Scientist: One arginine on the target, a zinc-ribbon domain-containing protein, sits among aromatic side chains from our antibody Fv.

The target is: MFIIWGTRPLTKNFGTTSQALTCRHCNNTSYFNIVSHKIWFTLYFIPIFPIEIERKIECPICEYGYSVKKEQFREILKEEGIGV

The starting design is: VH: DVQLQESGPSLVKPSQTLSLTCSVTGDSVTRGFWSWIRKFPGNRLEYMGYVIDTGRVYYNPSLKSRISITRDTSKNQYYLDLNSVTTEDTATYYCANDTENYWGQGTLVTVSA VL: DIVLTQSPATLSVTPGNSVSLSCRASQSVLLQLHWYQQKSHESPRLLIKYASERESGIPSRFRGRGRGTRFRLSINSVETEDFGMYFCQQSLQPPATFGGGTKLEIK

In silico complex, binder last:
């Protein structure tokens, strides 16, 4: 029996901004995605705990966006009316 | 260490084109956002526009018919051209980089007959 | 364009005292509000990014807070080098816009 460990990237989309925003990078107007990008430590392919977390508000077209700290991310979700 | 420096004429006559150069050292103009911002007498700041890594430009709609921003990647410079200037275009002009962490020293351009 | 309204226009303070500067946006800018200091004959200097994050090298007496449409910059125990102009700037919607500024001057 072998111990198997690794990492797994997981992305969670919490929803979009309630306002359409104009992307500074691609100049398209869209509702930006409110996402977290996580890299998980796995044992036997089961995610155990996250080892890296990035929280972003990003353009759905070119993925340019704004990284946000955890506390600020929670406030943005509350402001946009997204339950977490 | 990133440095930006504006250069160009300090006096321009009305109806002429104002042309400025931003010389960049310590970073490449092919990365990020490279902006022009001006400060009028009376401490009002206006974001004029920018050029991004792909060469795409953005212009403030208030200036769109008169403004051009270009770059020369071989010289690591980017440029501002503002056509048909009036005395209302008298301001200190700044170049600045992405998220405006680095600014040039600014150059005063006076538009006067 | 998003209009940023700063108040007061001028703030006189004795060094050692604390002050608070206000910036109000005409519509939500989420957390995309930044604070700059500009002293006479100098370029603007970024103090606070994303409403509350101090830029590297900025003293801890500078503190930003707020979200959405209402933001404040606090300066605890003002020092003589702190006098000058303070601007807020939003970066959520192009064009980026600046507030009209608050002049911090010695009382």
């Amino acid at each position: 029996m072998f111990i198997i460990w690794g990492t797994r990237p997981l992305t969670k989309n919490f929803g979009t901004t309630s306002q359409a925003l104009t992307c500074r990078h691609c100049n398209n107007t869209s509702y930006f995605n409110i996402v977290s990008h996580k890299i998980w430590f796995t044992l036997y392919f089961i995610p155990i705990f996250p080892i890296e977390i990035e929280r972003k508000i990003e353009c759905p077209i070119c993925e340019y966006g704004y990284s946000v700290k955890k506390e600020q991310f929670r406030e943005i979700l509350k402001e946009e009316g997204i339950g977490v | 260490d990133v440095q930006l420096q504006e250069s160009g004429p300090s006096l321009v006559k009305p109806s002429q084109t104002l042309s400025l150069t931003c010389s960049v050292t310590g970073d490449s103009v092919t990365r990020g956002f490279w902006s022009w911002i001006r400060k009028f007498p009376g401490n009002r700041l206006e974001y004029m526009g920018y050029v991004i890594d792909t060469g795409r430009v953005y212009y403030n709609p208030s200036l769109k018919s008169r403004i051009s921003i270009t770059r020369d990647t071989s010289k690591n410079q980017y440029y501002l051209d503002l056509n048909s200037v009036t005395t209302e275009d008298t301001a200190t002009y700044y170049c600045a980089n992405d998220t405006e962490n680095y600014w040039g020293q600014g150059t005063l351009v006076t538009v006067s007959a | 364009d998003i209009v940023l309204t700063q108040s007061p226009a001028t703030l006189s303070v004795t060094p050692g005292n604390s002050v608070s500067l206000s910036c109000r946006a005409s519509q939500s800018v989420l957390l995309q509000l930044h604070w700059y200091q500009q002293k006479s004959h100098e370029s603007p200097r970024l103090l606070i990014k994303y409403a509350s994050e101090r830029e590297s090298g900025i003293p801890s007496r500078f503190r930003g807070r707020g979200r959405g449409t209402r933001f404040r910059l606090s300066i605890n125990s003002v020092e003589t080098e702190d006098f000058g102009m303070y601007f807020c700037q939003q970066s959520l919607q192009p064009p980026a816009t600046f507030g009209g500024g608050t002049k911090l001057e010695i009382k």

Colleague: That is Arg24. Target residues take no prefix, while H: and L: mark the binder's heavy and light chains, each numbered sequentially. All structures and binding changes here are computed predictions, not measurements.

Scientist: The first round is H:Tyr50→Arg/H:Arg56→Lys, in CDR-H2. The tyrosine rests against Arg24 and hydrogen-bonds to its backbone, while H:Arg56 grazes His25 and Cys26. Could this weaken the interaction?

Colleague: Yes, it likely does, so the starting design stays. Neither new side chain can be placed reliably. A positive charge beside Arg24 may be unwelcome, but the replacements' effects cannot be separated.

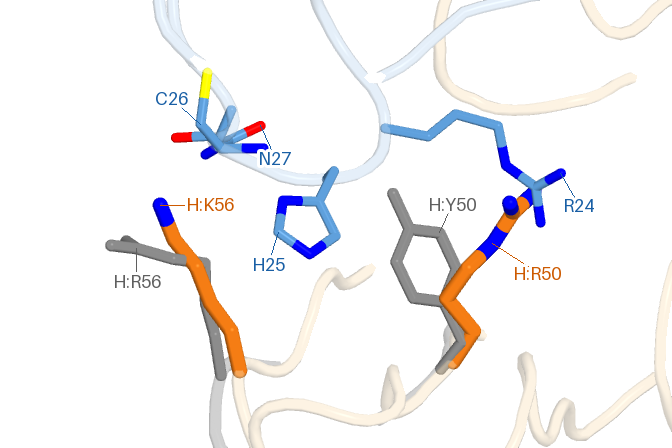
H:Tyr50→Arg/H:Arg56→Lys is overlaid on the earlier pose, with old side chains gray, new ones orange, and target Arg24, His25, Cys26 and Asn27 blue. In every panel, a dashed line is a polar contact in that particular model; only those that persist from model to model count as bonds in the text.

Scientist: In CDR-L3, L:Leu92 lies against Leu21 and Tyr66. Is L:Leu92→Ile likely to gain or lose affinity?

Colleague: Likely to gain, and it becomes the running best. Isoleucine keeps those contacts and adds a hydrogen bond from its backbone to Tyr66. Among other shifts, L:Leu30 reaches Ile57 and L:Tyr50 loses its bond to Gln72. Branching nearer the backbone may seat the loop better on this hydrophobic patch.

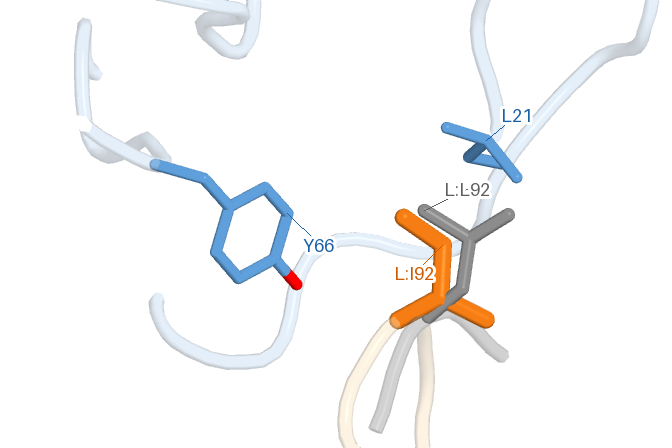
L:Leu92→Ile is shown with target Leu21 and Tyr66.

Scientist: In CDR-H2, H:Ile52 leans on His25 and H:Tyr58 skims Asn27. Does H:Ile52→Val/H:Tyr58→Phe weaken or strengthen the grip?

Colleague: Neither; the predicted grip is essentially unchanged, and the running best stands. Valine only brushes Arg24 and His25, while phenylalanine settles against His25, Cys26 and Asn27. The effects may cancel, or both may be small.

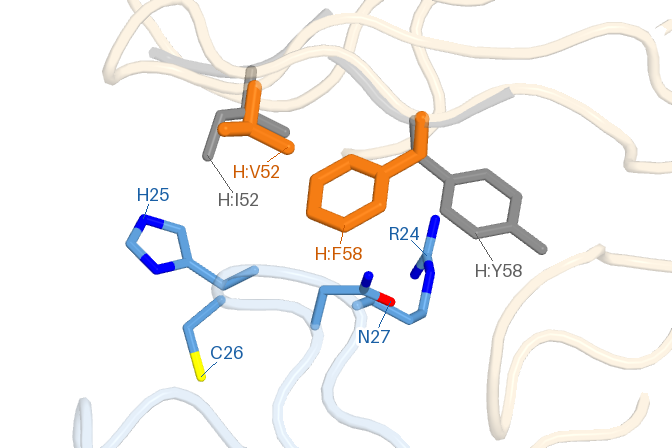
H:Ile52→Val/H:Tyr58→Phe appears with target Arg24, His25, Cys26 and Asn27.

Scientist: Then evaluate H:Ile52→Val alone, shortening the side chain that meets His25.

Colleague: It has no discernible effect on predicted affinity and is not kept. Valine again hardly reaches Arg24 and His25, and H:Arg56 now meets Cys26. Isoleucine's extra carbon seems to matter little.

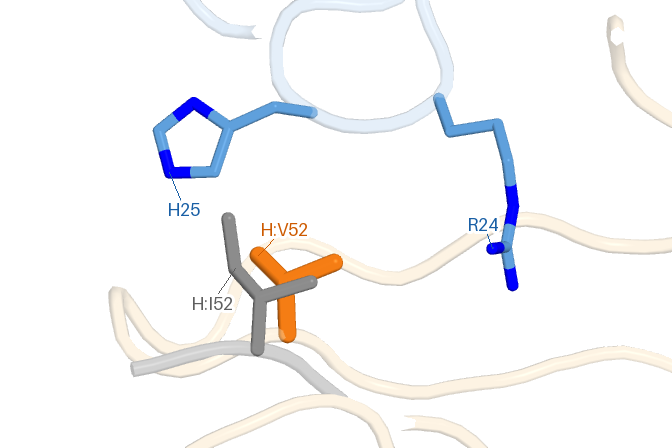
H:Ile52→Val is shown with target Arg24 and His25.

Scientist: In CDR-L1, L:Gln27 and L:Ser28 both graze Gln19. How would you characterise the impact of L:Gln27→Lys/L:Ser28→Gly on the bound state?

Colleague: The modelled bound state is destabilised, so the pair is dropped. Lysine stays peripheral and glycine's backbone bonds to Gln19, but the light chain loses packing against Ile57, Thr22 and Arg24. Glycine may loosen the loop, though lysine could also contribute.

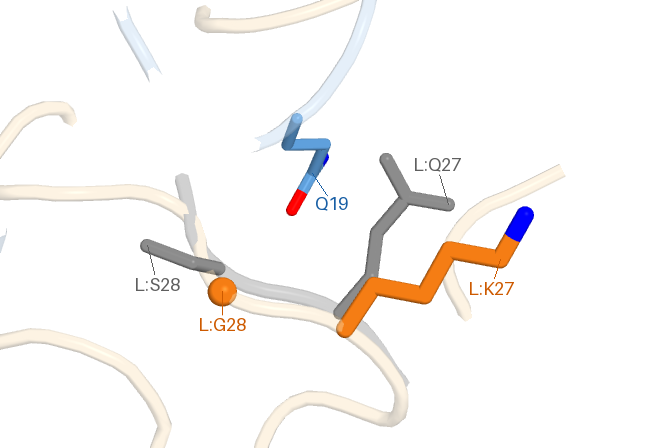
L:Gln27→Lys/L:Ser28→Gly appears beside target Gln19.

Scientist: H:Ile52 contacts His25, and L:Pro94 in CDR-L3 sits against Thr22 and Arg24. Could H:Ile52→Gln/L:Pro94→Gln weaken the interaction?

Colleague: Yes, it likely weakens it greatly, and neither is kept. There is no dependable pose to explain why. Losing proline's rigidity and making both positions polar are plausible causes.

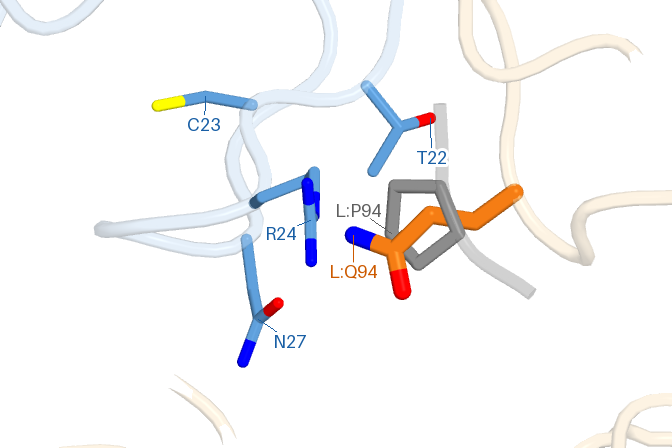
L:Pro94→Gln is shown with target Thr22, Cys23, Arg24 and Asn27.

Scientist: H:Phe33 in CDR-H1 presses against Arg24 and Tyr64. Would H:Phe33→Met gain or lose affinity?

Colleague: It is likely to lose a great deal, so phenylalanine stays. Methionine's placement is uncertain. Arginine and tyrosine both offer flat faces, which an aromatic ring probably matches better than a flexible chain.

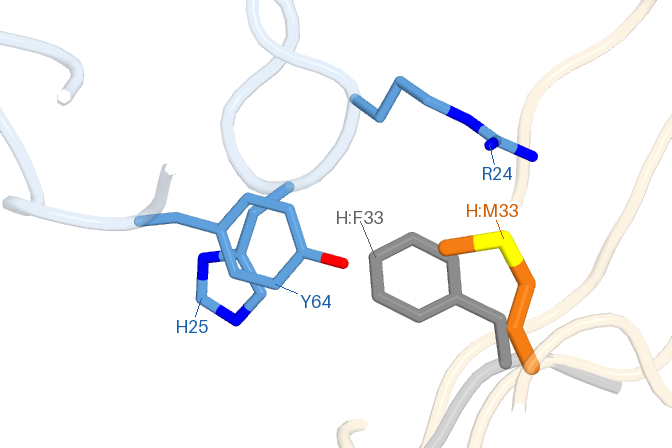
H:Phe33→Met appears with target Arg24, His25 and Tyr64.

Scientist: L:Leu31 in CDR-L1 touches Gln72 and Ile76 on the target's helix. Does L:Leu31→Phe weaken or strengthen the grip?

Colleague: It is predicted to strengthen it, and joins L:Ile92 in the running best. The ring keeps those contacts and extends to Glu75, while the L:Ser28 backbone bonds to Gln19. A larger hydrophobic side chain probably fills the space beside the helix better.

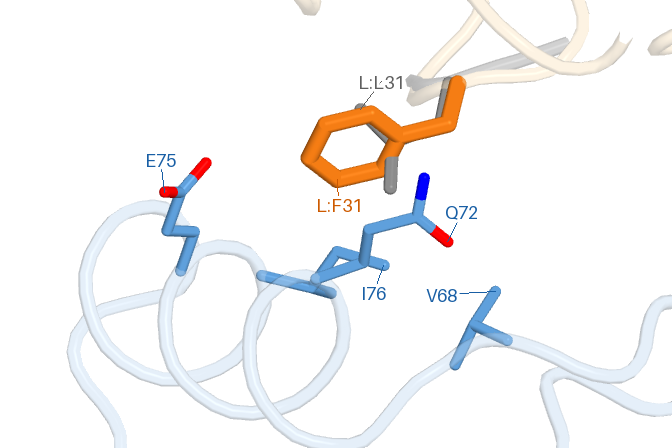
L:Leu31→Phe is shown with target Val68, Gln72, Glu75 and Ile76.

Scientist: L:Gln32 in CDR-L1 lies on Tyr66, while L:Ala51 in CDR-L2 has no lasting target contact. Evaluate the effect of L:Gln32→Leu/L:Ala51→Arg.

Colleague: Predicted affinity increases, and both enter the running best. Leucine still lies on Tyr66. Arginine rests against Gln72, hydrogen-bonds to it, and forms salt bridges with Glu75 and Glu79. The pose shifts, with L:Phe31 trading Gln72 and Glu75 for Ile57. Pairing a positive charge with the acidic helix plausibly helps, but this round cannot divide the credit.

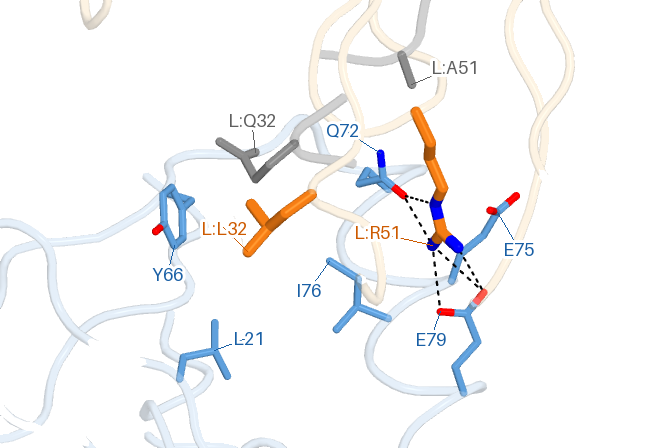
L:Gln32→Leu/L:Ala51→Arg appears with target Leu21, Tyr66, Gln72, Glu75 and Glu79.

Scientist: L:Arg51 now holds Gln72 and those glutamates, and L:Arg54 in the same loop skims Lys69. Could L:Arg51→His/L:Arg54→His weaken the interaction?

Colleague: Yes, a large loss is expected, so both arginines stay. L:His51 keeps the Gln72 contacts but forms no salt bridges, and L:His54 remains marginal. Shorter and mostly neutral, histidine probably suits the acidic helix poorly, though either replacement could contribute.

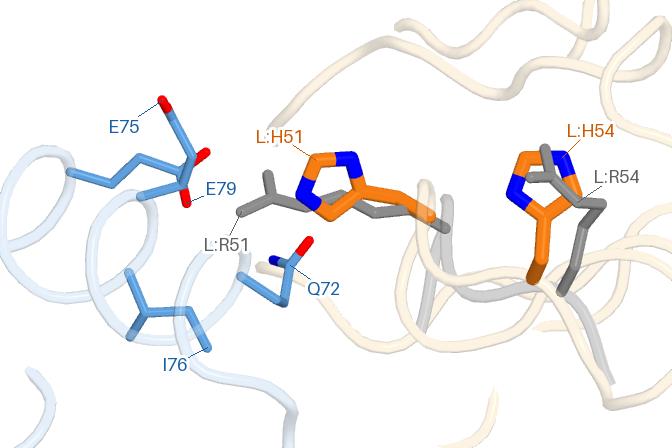
L:Arg51→His/L:Arg54→His is shown with target Gln72, Glu75, Ile76 and Glu79.

Scientist: H:Tyr50 lies against Arg24 and bonds to its backbone, while L:Arg51 engages the helix. Is H:Tyr50→Gln/L:Arg51→Glu likely to gain or lose affinity?

Colleague: Likely to lose heavily, and it is set aside. H:Gln50 hydrogen-bonds to Arg24 without the ring's packing, and H:Tyr47 and H:Arg56 lose their bonds there. L:Glu51 bonds to Gln72 but presumably repels Glu75 and Glu79. Both sites may suffer.

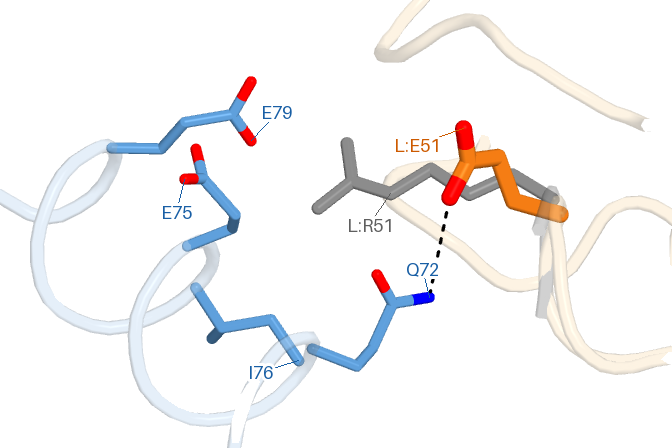
L:Arg51→Glu appears with target Gln72, Glu75, Ile76 and Glu79.

Scientist: L:Leu32 sits on Tyr66. Does L:Leu32→Phe weaken or strengthen the grip?

Colleague: It weakens the predicted grip, so leucine stays. The new ring reaches Leu21 as well as Tyr66, but neighbouring L:Phe31 loses Tyr66 and Val68. Adjacent rings may crowd each other on this patch.

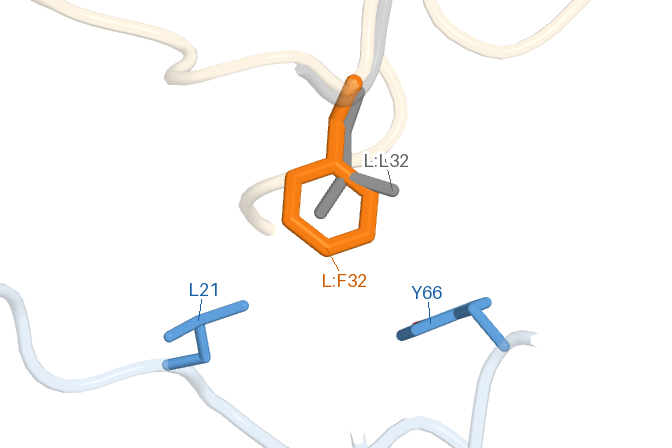
L:Leu32→Phe is shown with target Leu21 and Tyr66.

Scientist: Evaluate H:Ile52→Val/L:Arg51→Gly. The isoleucine meets His25, and the arginine holds Gln72, Glu75 and Glu79.

Colleague: Computed affinity decreases sharply, and the running best stands. Valine only grazes Arg24 and His25. Glycine makes no consistent contact and L:Ser52 loses its bond to Gln72, although framework L:Arg67 gains a salt bridge to Glu79. Since the valine alone is neutral in an earlier design, losing L:Arg51 is the probable cause.

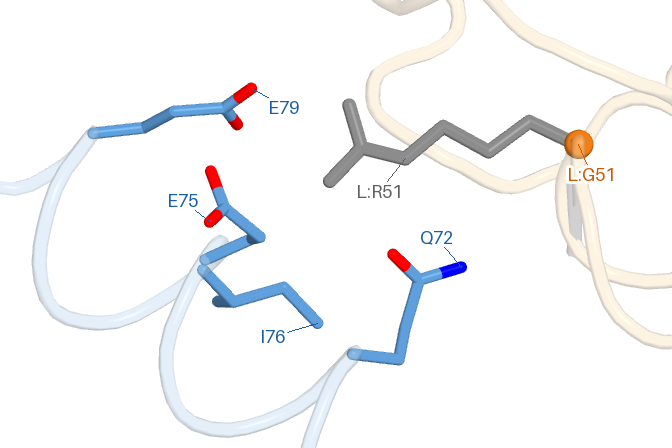
L:Arg51→Gly appears with target Gln72, Glu75, Ile76 and Glu79.

Scientist: L:Tyr50 in CDR-L2 covers Tyr66 and Val68, and its backbone bonds to Gln72. What does L:Tyr50→Glu do to the bound state?

Colleague: It is predicted to destabilise it, so tyrosine is retained. Glutamate scarcely reaches Ser67 and Gln72. A new salt bridge from L:Glu53 to Lys69 apparently cannot make up for taking a ring off a nonpolar surface.

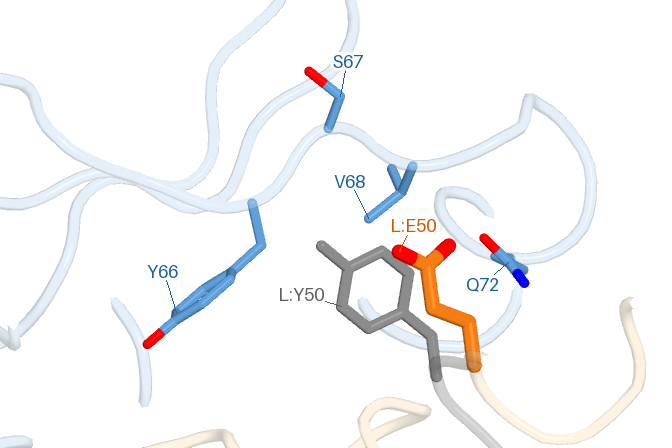
L:Tyr50→Glu is shown with target Tyr66, Ser67, Val68 and Gln72.

Scientist: L:Phe31 nestles among Ile57, Tyr66, Val68 and Ile76. Could L:Phe31→Asn weaken the interaction?

Colleague: Yes, it likely weakens it severely and is not kept. Asparagine merely brushes Gln72 and Glu75, and L:Arg51 loses its salt bridge to Glu79. Despite new hydrogen bonds elsewhere, a small polar residue probably leaves this hydrophobic hollow unfilled.

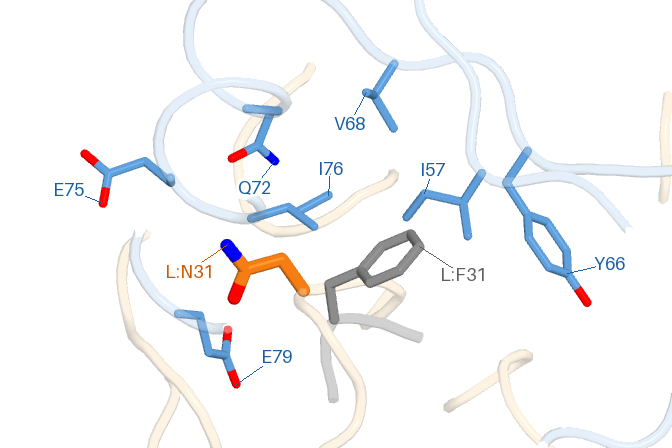
L:Phe31→Asn appears with target Ile57, Tyr66, Val68, Gln72, Glu75 and Ile76.

Scientist: L:Phe31 occupies that hollow and shares Tyr66 and Val68 with L:Tyr50. Would L:Phe31→Leu/L:Tyr50→Arg gain or lose affinity?

Colleague: It is likely to lose a lot, so both rings stay. Leucine touches Gln72 and Ile76, arginine keeps only the backbone bond to Gln72, and L:Arg51 loses its own bond there. Uncovering Tyr66 and Val68 is a plausible cause, with neither replacement solely to blame.

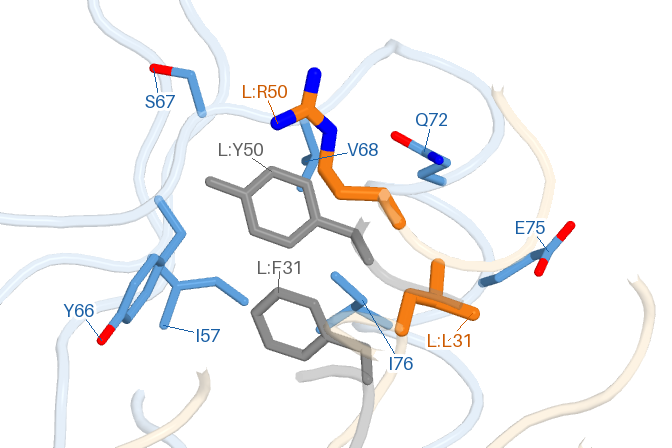
L:Phe31→Leu/L:Tyr50→Arg is shown with target Ile57, Tyr66, Val68, Gln72 and Ile76.

Scientist: Which design is best overall?

Colleague: The one carrying L:Leu31→Phe/L:Gln32→Leu/L:Ala51→Arg/L:Leu92→Ile. It is predicted to bind far better than the start, with a confidently modelled interface.

Its sequence is: VH: DVQLQESGPSLVKPSQTLSLTCSVTGDSVTRGFWSWIRKFPGNRLEYMGYVIDTGRVYYNPSLKSRISITRDTSKNQYYLDLNSVTTEDTATYYCANDTENYWGQGTLVTVSA VL: DIVLTQSPATLSVTPGNSVSLSCRASQSVLFLLHWYQQKSHESPRLLIKYRSERESGIPSRFRGRGRGTRFRLSINSVETEDFGMYFCQQSIQPPATFGGGTKLEIK

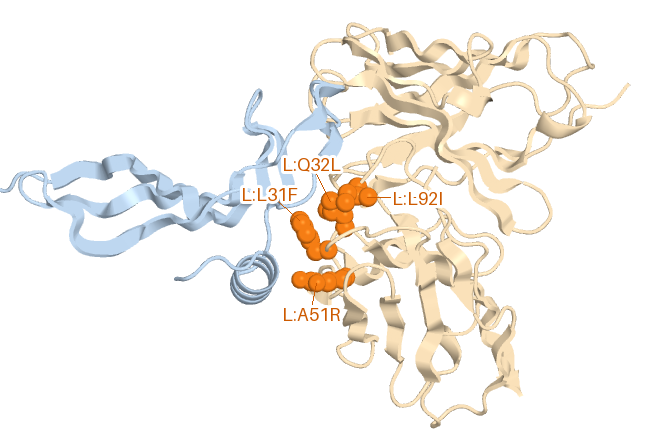
The whole final complex shows the target in pale blue, the binder in pale orange, and side chains that differ from the start as orange spheres.

Scientist: What does this target want from a binder?

Colleague: Around Arg24, the predictions favor keeping the ring of H:Phe33 and probably that of H:Tyr50, with H:Tyr47 supplying a hydrogen bond and H:Asp98 a salt bridge. Nearby, H:Ile52 tolerates valine.

On the hydrophobic surface of Leu21, Ile57, Tyr66, Val68 and Ile76, they favor aromatic L:Phe31 and L:Tyr50 alongside aliphatic L:Leu32 and L:Ile92. Facing Glu75 and Glu79, they favor a long, positive side chain, as in L:Arg51, although that evidence comes from paired replacements.

They argue against exchanging those rings for polar or flexible side chains, enlarging L:Leu32 to phenylalanine, or removing or reversing the charge of L:Arg51. More tentatively, they favor leaving L:Ser28 and L:Pro94 alone.